# Tuning a helical minibinder against a DinB-like protein

The target is a DinB-like domain-containing protein from Actinomycetes, possibly a single domain of it: MTQPTLTPVPPAVGEHLVQALDVGYELVLALTEGFDDETARLAPEGHKPLVWFLGHLACAKDYFSTLHQGTPKAVSEEFSDNFADGADTNFTHVPPLEEMIEIYRSTHQRIRDFVVGLAPEDFSRRTPVLPDENMGEYAEQFRTLGKALALTQMHDSFHAGQMAPLRLALGMESPV

The starting binder has 64 residues: MRRSSESDDLAIEFVVRKYEYVKRIFLELGYTREEVIEMFADHLYNFLEIDDYDEILERLREAQ

Modelled complex:
Amino acid sequence: MTQPTLTPVPPAVGEHLVQALDVGYELVLALTEGFDDETARLAPEGHKPLVWFLGHLACAKDYFSTLHQGTPKAVSEEFSDNFADGADTNFTHVPPLEEMIEIYRSTHQRIRDFVVGLAPEDFSRRTPVLPDENMGEYAEQFRTLGKALALTQMHDSFHAGQMAPLRLALGMESPV
Amino acid sequence: MRRSSESDDLAIEFVVRKYEYVKRIFLELGYTREEVIEMFADHLYNFLEIDDYDEILERLREAQ
């Protein structure tokens, strides 16, 4: 008797993947509380402003989607250049805070929608699309789907840890 | 340009605190604990450019 063996991702596994991705995402969103469009652009010495964190993280999520989901780039080159690591903090064309939050939310939602359909065997899959040559050695880690997902969660959590000192420097309360 | 582990201590701490959620999923998929630790250390060291790979490993191992 041949058994048609499917190894479907159980609903609980998909929910756990979404939960893991959302842990950093929800923390980033919590750390936006209390900002308005003016304070979101303030960069105390040694800090990036809030809008940089939102744009930077959204660009990283969009990049994930282009590599692993095959979607077209959703953010412009000008947007990406404004929020690169090491970018000048003088943001002449930064959208309003509400739009920045929506861009961050929508790029995350695209990944959430993708993750619920993953099977366990997909985690070792490598995208055939080569990352940008400028990513160097860390580009290879991003080719493997499971590693790219872990990095995406880690990236939100890491920058949330930089947003907390920003709030302190602005005299705002930590949302612990 | 690499970030000092001391200058971004809280950022690393946030990664370490949330690591448990991702770790559990990979363990259920058949990865060993060491494979998961090395994956996260590689991401912190190579992607986030946090200096001092051995200290990164130690912090991740202590989080278990």

The site is a largely helical, hydrophobic surface. The binder's first helix runs from target Pro165, past Phe158 and Met154, to Phe123, and its second helix returns alongside target Lys147, Leu151 and Tyr138. Every structure and outcome here is computed, and nothing has been measured. Each step is judged against the parent sequence, meaning the best design up to that point.

## Step 1: Position 10

We begin with tyrosine in place of Leu10, a first-helix residue that rests on target Pro165. If this change goes ahead, the parent is predicted to be much the better binder, so leucine stays. The variant cannot be placed reliably on the target. Perhaps the ring is too bulky for this end of the site.

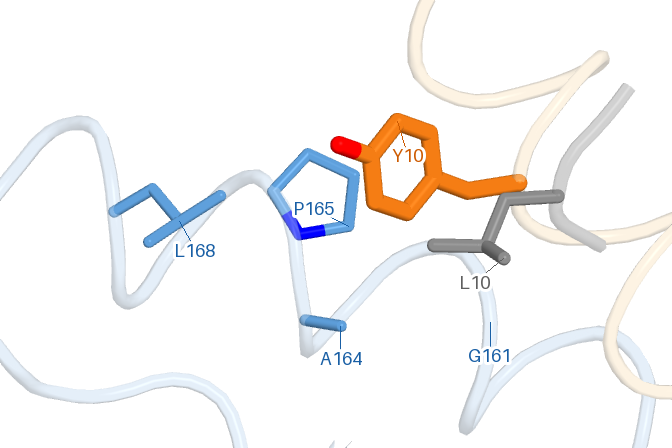
Tyrosine (orange) in place of binder Leu10 (gray), with target Gly161, Ala164, Pro165 and Leu168 in blue. Each close-up shows one of several predicted models, with close polar atoms joined by dashes; some don't hold up in repeat predictions, and the text doesn't count them.

## Step 2: Position 3

Next comes methionine in place of Arg3, which reaches from the binder's opening loop to form a salt bridge with target Asp85 and touch Phe158. Following this change, the modelled complex is less stable, and arginine is kept.

Methionine finds no lasting partner. Binder Asp8 also loses its hydrogen bond to target Gln162, and binder Leu48 leaves target Met154. The charge pair probably tethers the loop, which a neutral side chain cannot do in the same way.

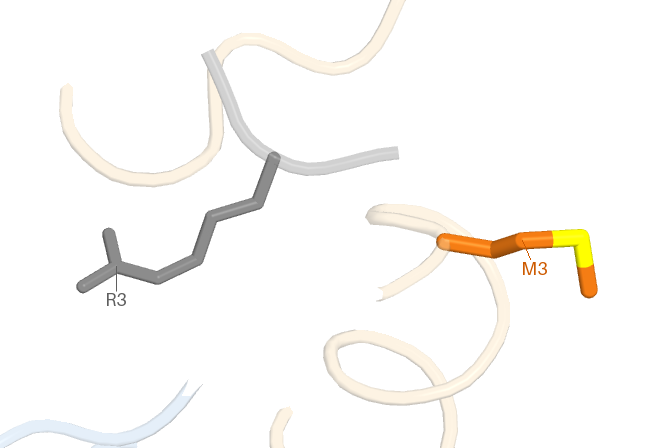
Methionine in place of binder Arg3, with the old binder laid onto the new pose and no target residue near enough to draw.

## Step 3: Positions 21, 25 and 40

This step puts tryptophan in place of Tyr21, leucine in place of Ile25 and arginine in place of Phe40. Tyr21 lies against target Ala20 and Val23, Ile25 against target His16, Leu17 and Phe123, and Phe40 against target Met154.

Put simply, the binder is expected to stick far less tightly, and the parent stands. No dependable binding arrangement emerges. A charge beside the target's methionine could be costly, though either of the other changes might be responsible.

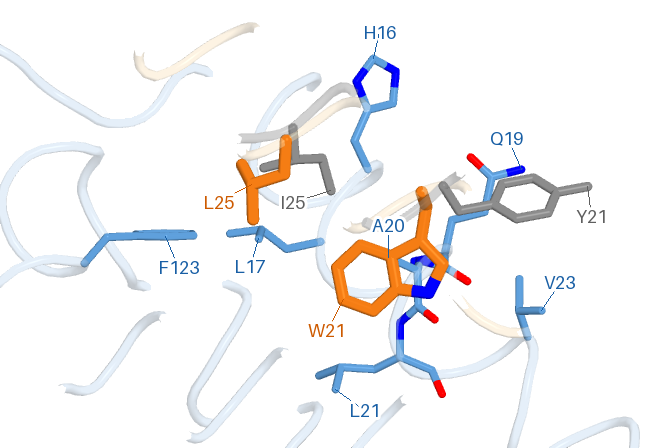
Leucine in place of binder Ile25 and tryptophan in place of Tyr21, laid onto the earlier pose near target His16, Leu17, Ala20, Val23 and Phe123.

## Step 4: Positions 11, 26 and 44

Here we have proline in place of Ala11, tyrosine in place of Phe26 and histidine in place of Leu44. Ala11 sits on target Phe158 and Gly161, Phe26 on target Phe123, Gly146 and Ala150, and Leu44 on target Met154.

If these changes go ahead, the parent is predicted to bind far better, so they are dropped. The variant's position is uncertain. Proline within a helix is a natural suspect because it interrupts backbone hydrogen bonding, but the other changes also bring polar groups into greasy contacts.

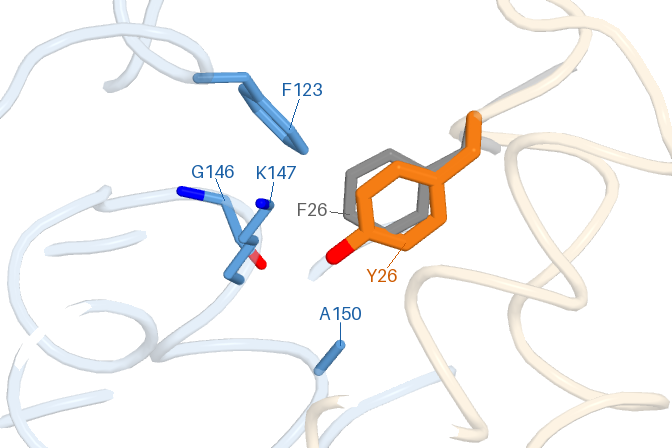
Tyrosine in place of binder Phe26, laid onto the earlier pose beside target Phe123, Gly146, Lys147 and Ala150.

## Step 5: Positions 25, 29 and 44

Leucine in place of Ile25 now comes with isoleucine in place of Leu29 and glutamine in place of Leu44. Ile25 contacts target His16, Leu17 and Phe123, Leu29 meets target Pro120 and Phe123, and Leu44 covers target Met154.

Following these changes, the computed complex is far less stable, and the parent is retained. There is no trustworthy pose to inspect. Glutamine may be too polar for its setting, and exchanging leucine and isoleucine moves a branch point, which can matter in close packing.

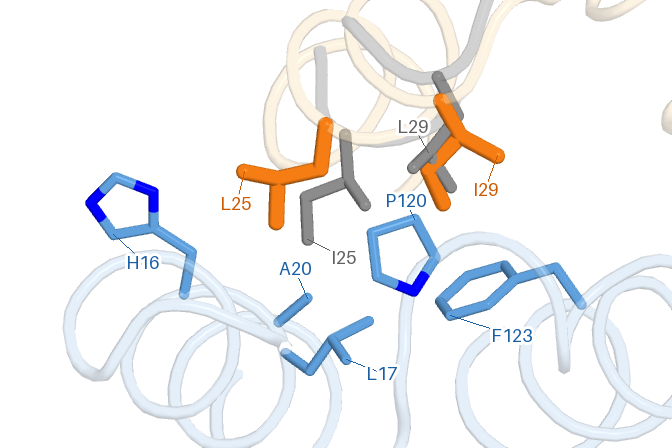
Leucine in place of binder Ile25 and isoleucine in place of Leu29, laid onto the earlier pose with target His16, Leu17, Pro120 and Phe123.

## Step 6: Position 14

The change is tyrosine in place of Phe14, whose ring extends from the first helix onto target Leu27, Ala160 and Gly161. Put simply, it makes the binder stick more tightly in the prediction, and this variant becomes the parent sequence.

Tyrosine touches the same residues, so the contacts do not explain the gain. Its hydroxyl may suit a partly exposed edge while the ring preserves the packing.

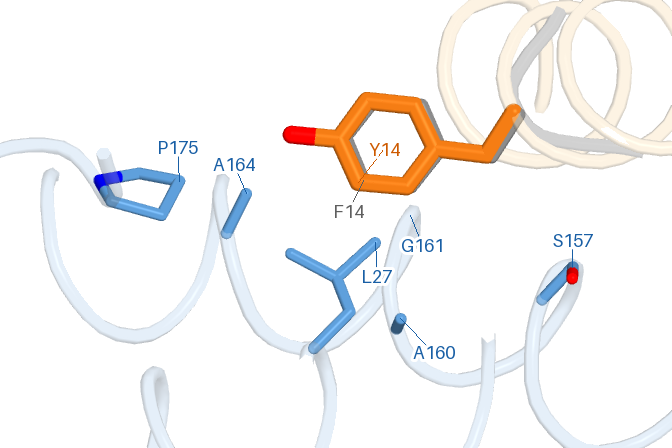
Tyrosine in place of binder Phe14, among target Leu27, Ser157, Ala160 and Gly161.

## Step 7: Position 43

Now consider valine in place of His43, on the second helix. The histidine lies against target Tyr138, Leu151 and Met154, and hydrogen bonds to Tyr138 and the backbone of Lys147. If the change goes ahead, the parent is expected to be the better binder by a wide margin, so histidine remains.

Valine keeps target Leu151 and Met154 but loses the hydrogen bonds and all contact with Tyr138. Packing also shifts around binder Val22, Phe26 and Leu48. In this parent, the histidine's reach and polar links appear to help seat the helix.

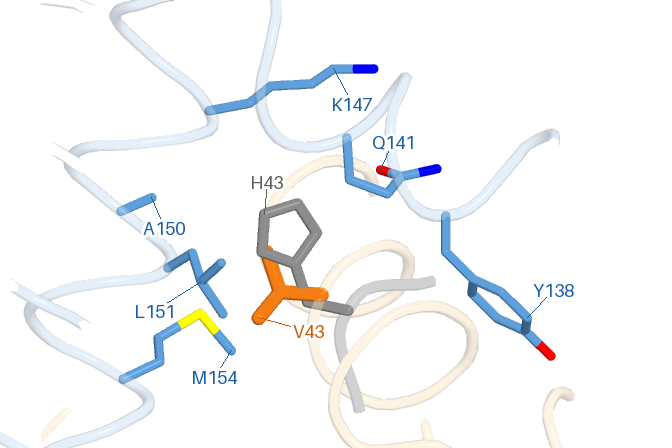
Valine in place of binder His43, with target Tyr138, Lys147, Leu151 and Met154.

## Step 8: Positions 29, 39 and 47

This variant carries methionine in place of Leu29, valine in place of Met39 and histidine in place of Phe47. Leu29 touches target Pro120 and Phe123, Met39 lies along target Lys147 and Ala150, and Phe47 nestles among target Met135, Tyr138 and Leu151.

Following these changes, the predicted complex is much less stable, and none is carried forward. The binder has no well-defined placement. Histidine is plausibly too polar for the hydrophobic patch around position 47, although its effect cannot be separated from the others.

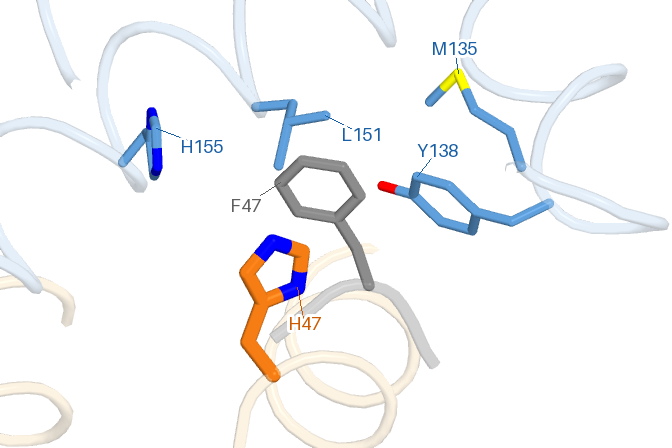
Histidine in place of binder Phe47, laid onto the earlier pose among target Met135, Tyr138, Leu151 and His155.

## Step 9: Positions 11, 18 and 47

Next are lysine in place of Ala11, isoleucine in place of Lys18 and tyrosine in place of Phe47. Ala11 faces target Phe158 and Gly161, Lys18 leans on target Val23 and Ser157, and Phe47 meets target Met135, Tyr138 and Leu151.

In short, the binder is modelled as sticking far less tightly, and the parent holds. With no reliable structure of the complex, I can only suspect that lysine lacks room where alanine lets the helix approach the target's glycine.

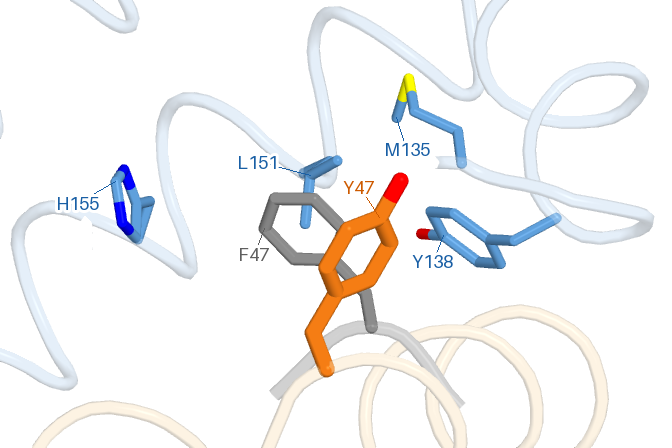
Tyrosine in place of binder Phe47, laid onto the earlier pose with target Met135, Tyr138, Leu151 and His155.

## Step 10: Position 18

Here the only change is glutamine in place of Lys18, midway along the first helix against target Val23 and Ser157. If it goes ahead, the parent is predicted to be the better binder, so the change is not kept.

Glutamine retains those neighbours and adds a hydrogen bond to target Gln153. Elsewhere, target Phe158 gains binder Leu44 but loses binder Arg3, and target Met154 loses binder Leu48. The new bond apparently does not pay for the rearrangement in this setting.

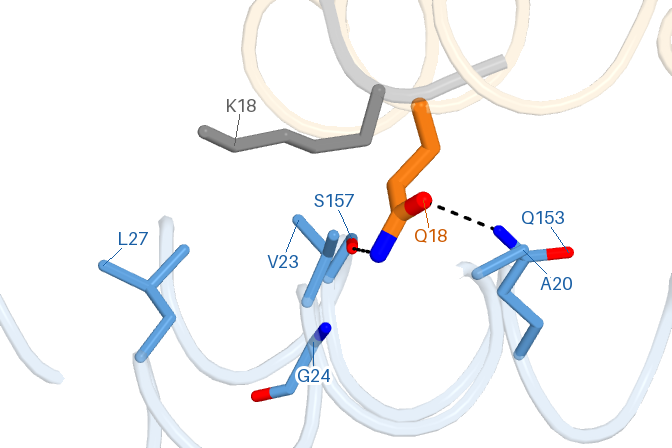
Glutamine in place of binder Lys18, near target Ala20, Val23, Gln153 and Ser157.

## Step 11: Positions 14, 46 and 47

This step combines phenylalanine in place of Tyr14, serine in place of Asn46 and leucine in place of Phe47. Tyr14 covers target Leu27, Ala160 and Gly161, Asn46 grazes target Tyr138, and Phe47 contacts target Met135, Tyr138 and Leu151.

Following these changes, the computed complex is far less stable, so the parent continues. No convincing pose is found. Phenylalanine at 14 undoes an earlier gain, but the starting design docks with it, which suggests that the smaller side chains at 46 or 47 contribute too.

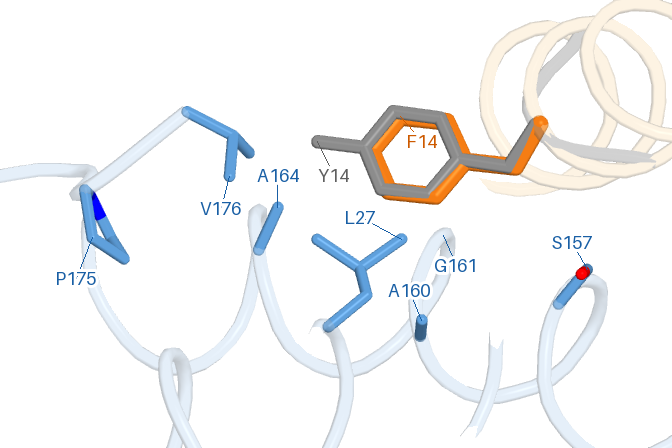
Phenylalanine in place of binder Tyr14, with target Leu27, Ser157, Ala160 and Gly161.

## Step 12: Positions 11, 14 and 21

The first helix receives arginine in place of Ala11, lysine in place of Tyr14 and phenylalanine in place of Tyr21. Ala11 abuts target Phe158 and Gly161, Tyr14 lies over target Leu27, Ala160 and Gly161, and Tyr21 touches target Ala20 and Val23.

Put simply, the expected grip is much weaker, and the changes are discarded. The binding geometry is unresolved. Long, charged side chains probably fit poorly on the uncharged surface around target Gly161, though neither is tested alone.

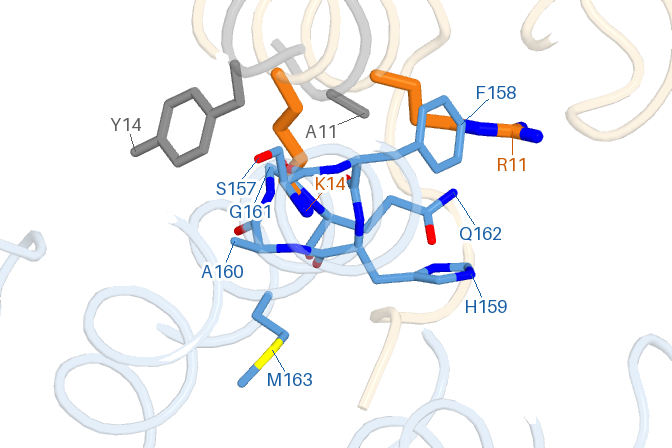
Lysine in place of binder Tyr14 and arginine in place of Ala11, laid onto the earlier pose along target Ser157 to Met163.

## Step 13: Position 42

Now we have leucine in place of Asp42, a second-helix residue that only brushes target Tyr138 and Gln141. If this goes ahead, the parent is predicted to bind far better, and aspartate stays.

The variant no longer docks with any certainty, which such slight contacts do not explain. The aspartate might matter through its charge or through the binder's own fold.

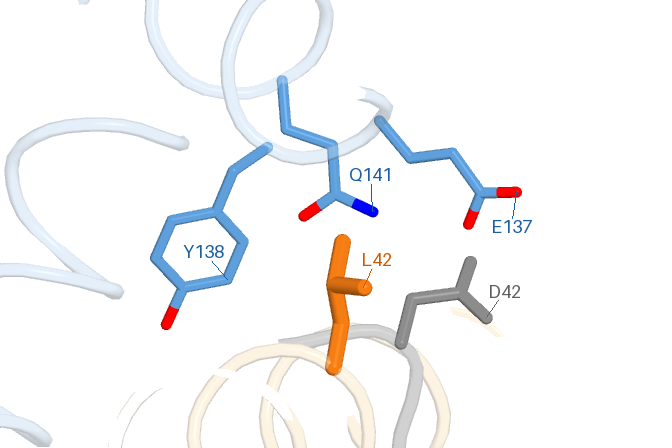
Leucine in place of binder Asp42, beside target Glu137, Tyr138 and Gln141.

## Step 14: Positions 15, 18 and 29

This variant has alanine in place of Val15, glutamine in place of Lys18 and alanine in place of Leu29. Val15 rests on target Met154, Ser157 and Phe158, Lys18 on target Val23 and Ser157, and Leu29 on target Pro120 and Phe123. Following these changes, the modelled complex is far more stable, and the variant becomes the parent sequence.

Ala15 still meets target Met154 and Phe158, and Ala29 keeps the leucine's partners. Gln18 now hydrogen bonds to target Ser157 and the backbones of Ala20 and Gln153, while lying against Gln153 and Met154. The rest of the helix adjusts: binder Leu10 moves from target Pro165 to Gly161, binder Tyr14 gains target Ser157, and binder Ile25 gains target Val13. Binder Arg3 and Asp8 release target Phe158.

Glutamine alone is unfavorable in step 10, so context matters. The smaller alanines may let the helix settle where glutamine can satisfy its amide group, but no single change can take the credit.

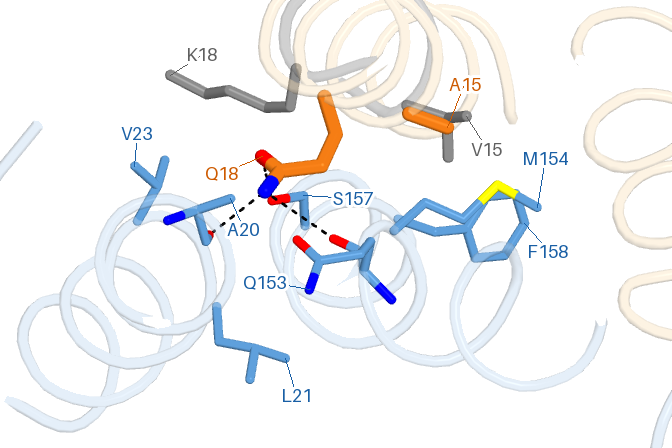
Glutamine in place of binder Lys18 and alanine in place of Val15, with target Ala20, Gln153, Met154, Ser157 and Phe158.

## Step 15: Positions 21, 28 and 43

Next come alanine in place of Tyr21, alanine in place of Glu28 and valine in place of His43. Tyr21 touches target Ala20, and Glu28 skims target Val13 and Pro120. His43 now lies among target Gln141, Phe142, Ala150, Leu151 and Met154, still hydrogen bonded to the backbone of Lys147.

Put simply, the binder is predicted to stick about as before, and the parent is kept. Ala21 has no consistent contact, Ala28 hardly reaches target Pro120, and Val43 sits on target Ala150, Leu151 and Met154. Binder Gln18 gains a hydrogen bond to target Gln153, while binder Ile25 loses target Val13 and Phe123.

Why the contrast with step 7? In this parent the histidine has no bond to target Tyr138 to lose, which may make it easier to replace. The accompanying alanines could also be compensating.

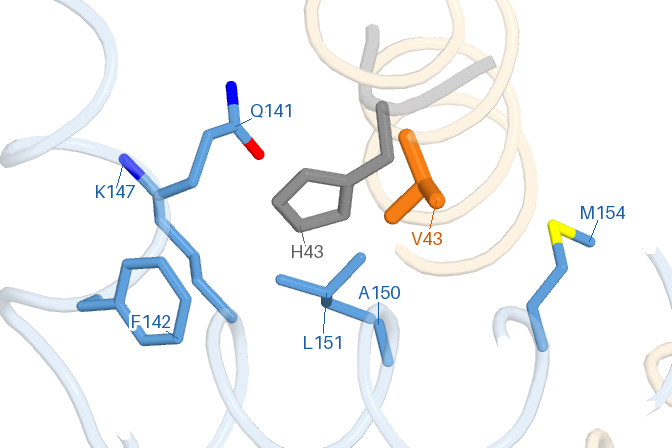
Valine in place of binder His43, among target Gln141, Phe142, Lys147, Ala150, Leu151 and Met154.

## Step 16: Position 41

The change here is lysine in place of Ala41, a second-helix residue with no persistent target contact. If it goes ahead, the parent is expected to be much the better binder, so alanine stays.

The variant has no credible docked position, and the contacts offer no explanation. A long, charged side chain might disturb the way the binder's helices fit together.

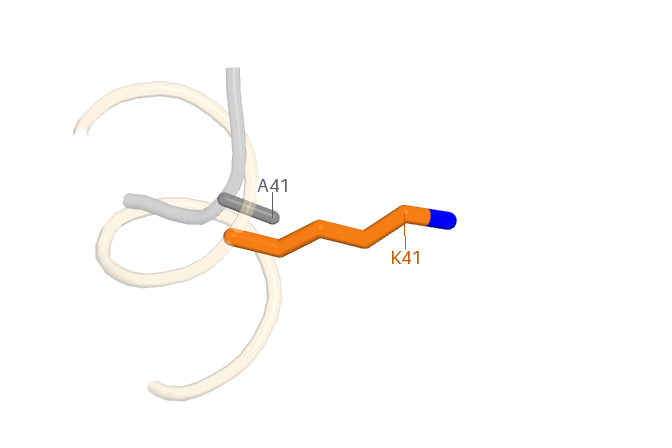
Lysine in place of binder Ala41, with no target residue close enough to draw.

## What this target wants from a binder

The best design is the one from step 14, predicted to bind far better than the start: MRRSSESDDLAIEYAVRQYEYVKRIFLEAGYTREEVIEMFADHLYNFLEIDDYDEILERLREAQ

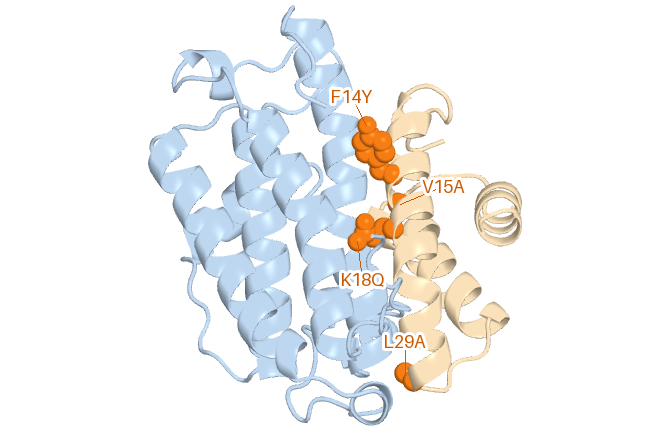
The whole final complex, with the target pale blue, the binder pale orange and the changed binder side chains Tyr14, Ala15, Gln18 and Ala29 as orange spheres.

The predictions favor a first helix with small side chains at binder positions 11 and 15, facing target Met154, Phe158 and Gly161, and tyrosine at 14 over target Leu27 and Ala160. Glutamine at 18 supplies hydrogen bonds to target Ala20, Gln153 and Ser157, but is favored only in the company of alanines at 15 and 29.

Around this centre, the favored design keeps hydrophobic packing. Binder Ile25, Phe26, Ala29 and Tyr31 gather around target Phe123, with Tyr31 also bonding to its backbone. Binder Phe40, Leu44, Leu48 and Ile50 cover target Met154 and Phe158, and binder Phe47 meets target Leu151 and His155. Arginine is preferred at binder position 3, opposite target Asp85, while the need for histidine at 43 depends on the surrounding sequence.

The predictions argue against tyrosine at binder position 10, leucine at 42 and lysine at 41, even though the latter two positions scarcely meet the target. More tentatively, since the evidence comes from combined changes, they discourage proline or long, charged residues at 11, polar residues at 40 and 44, and replacing the phenylalanine at 47.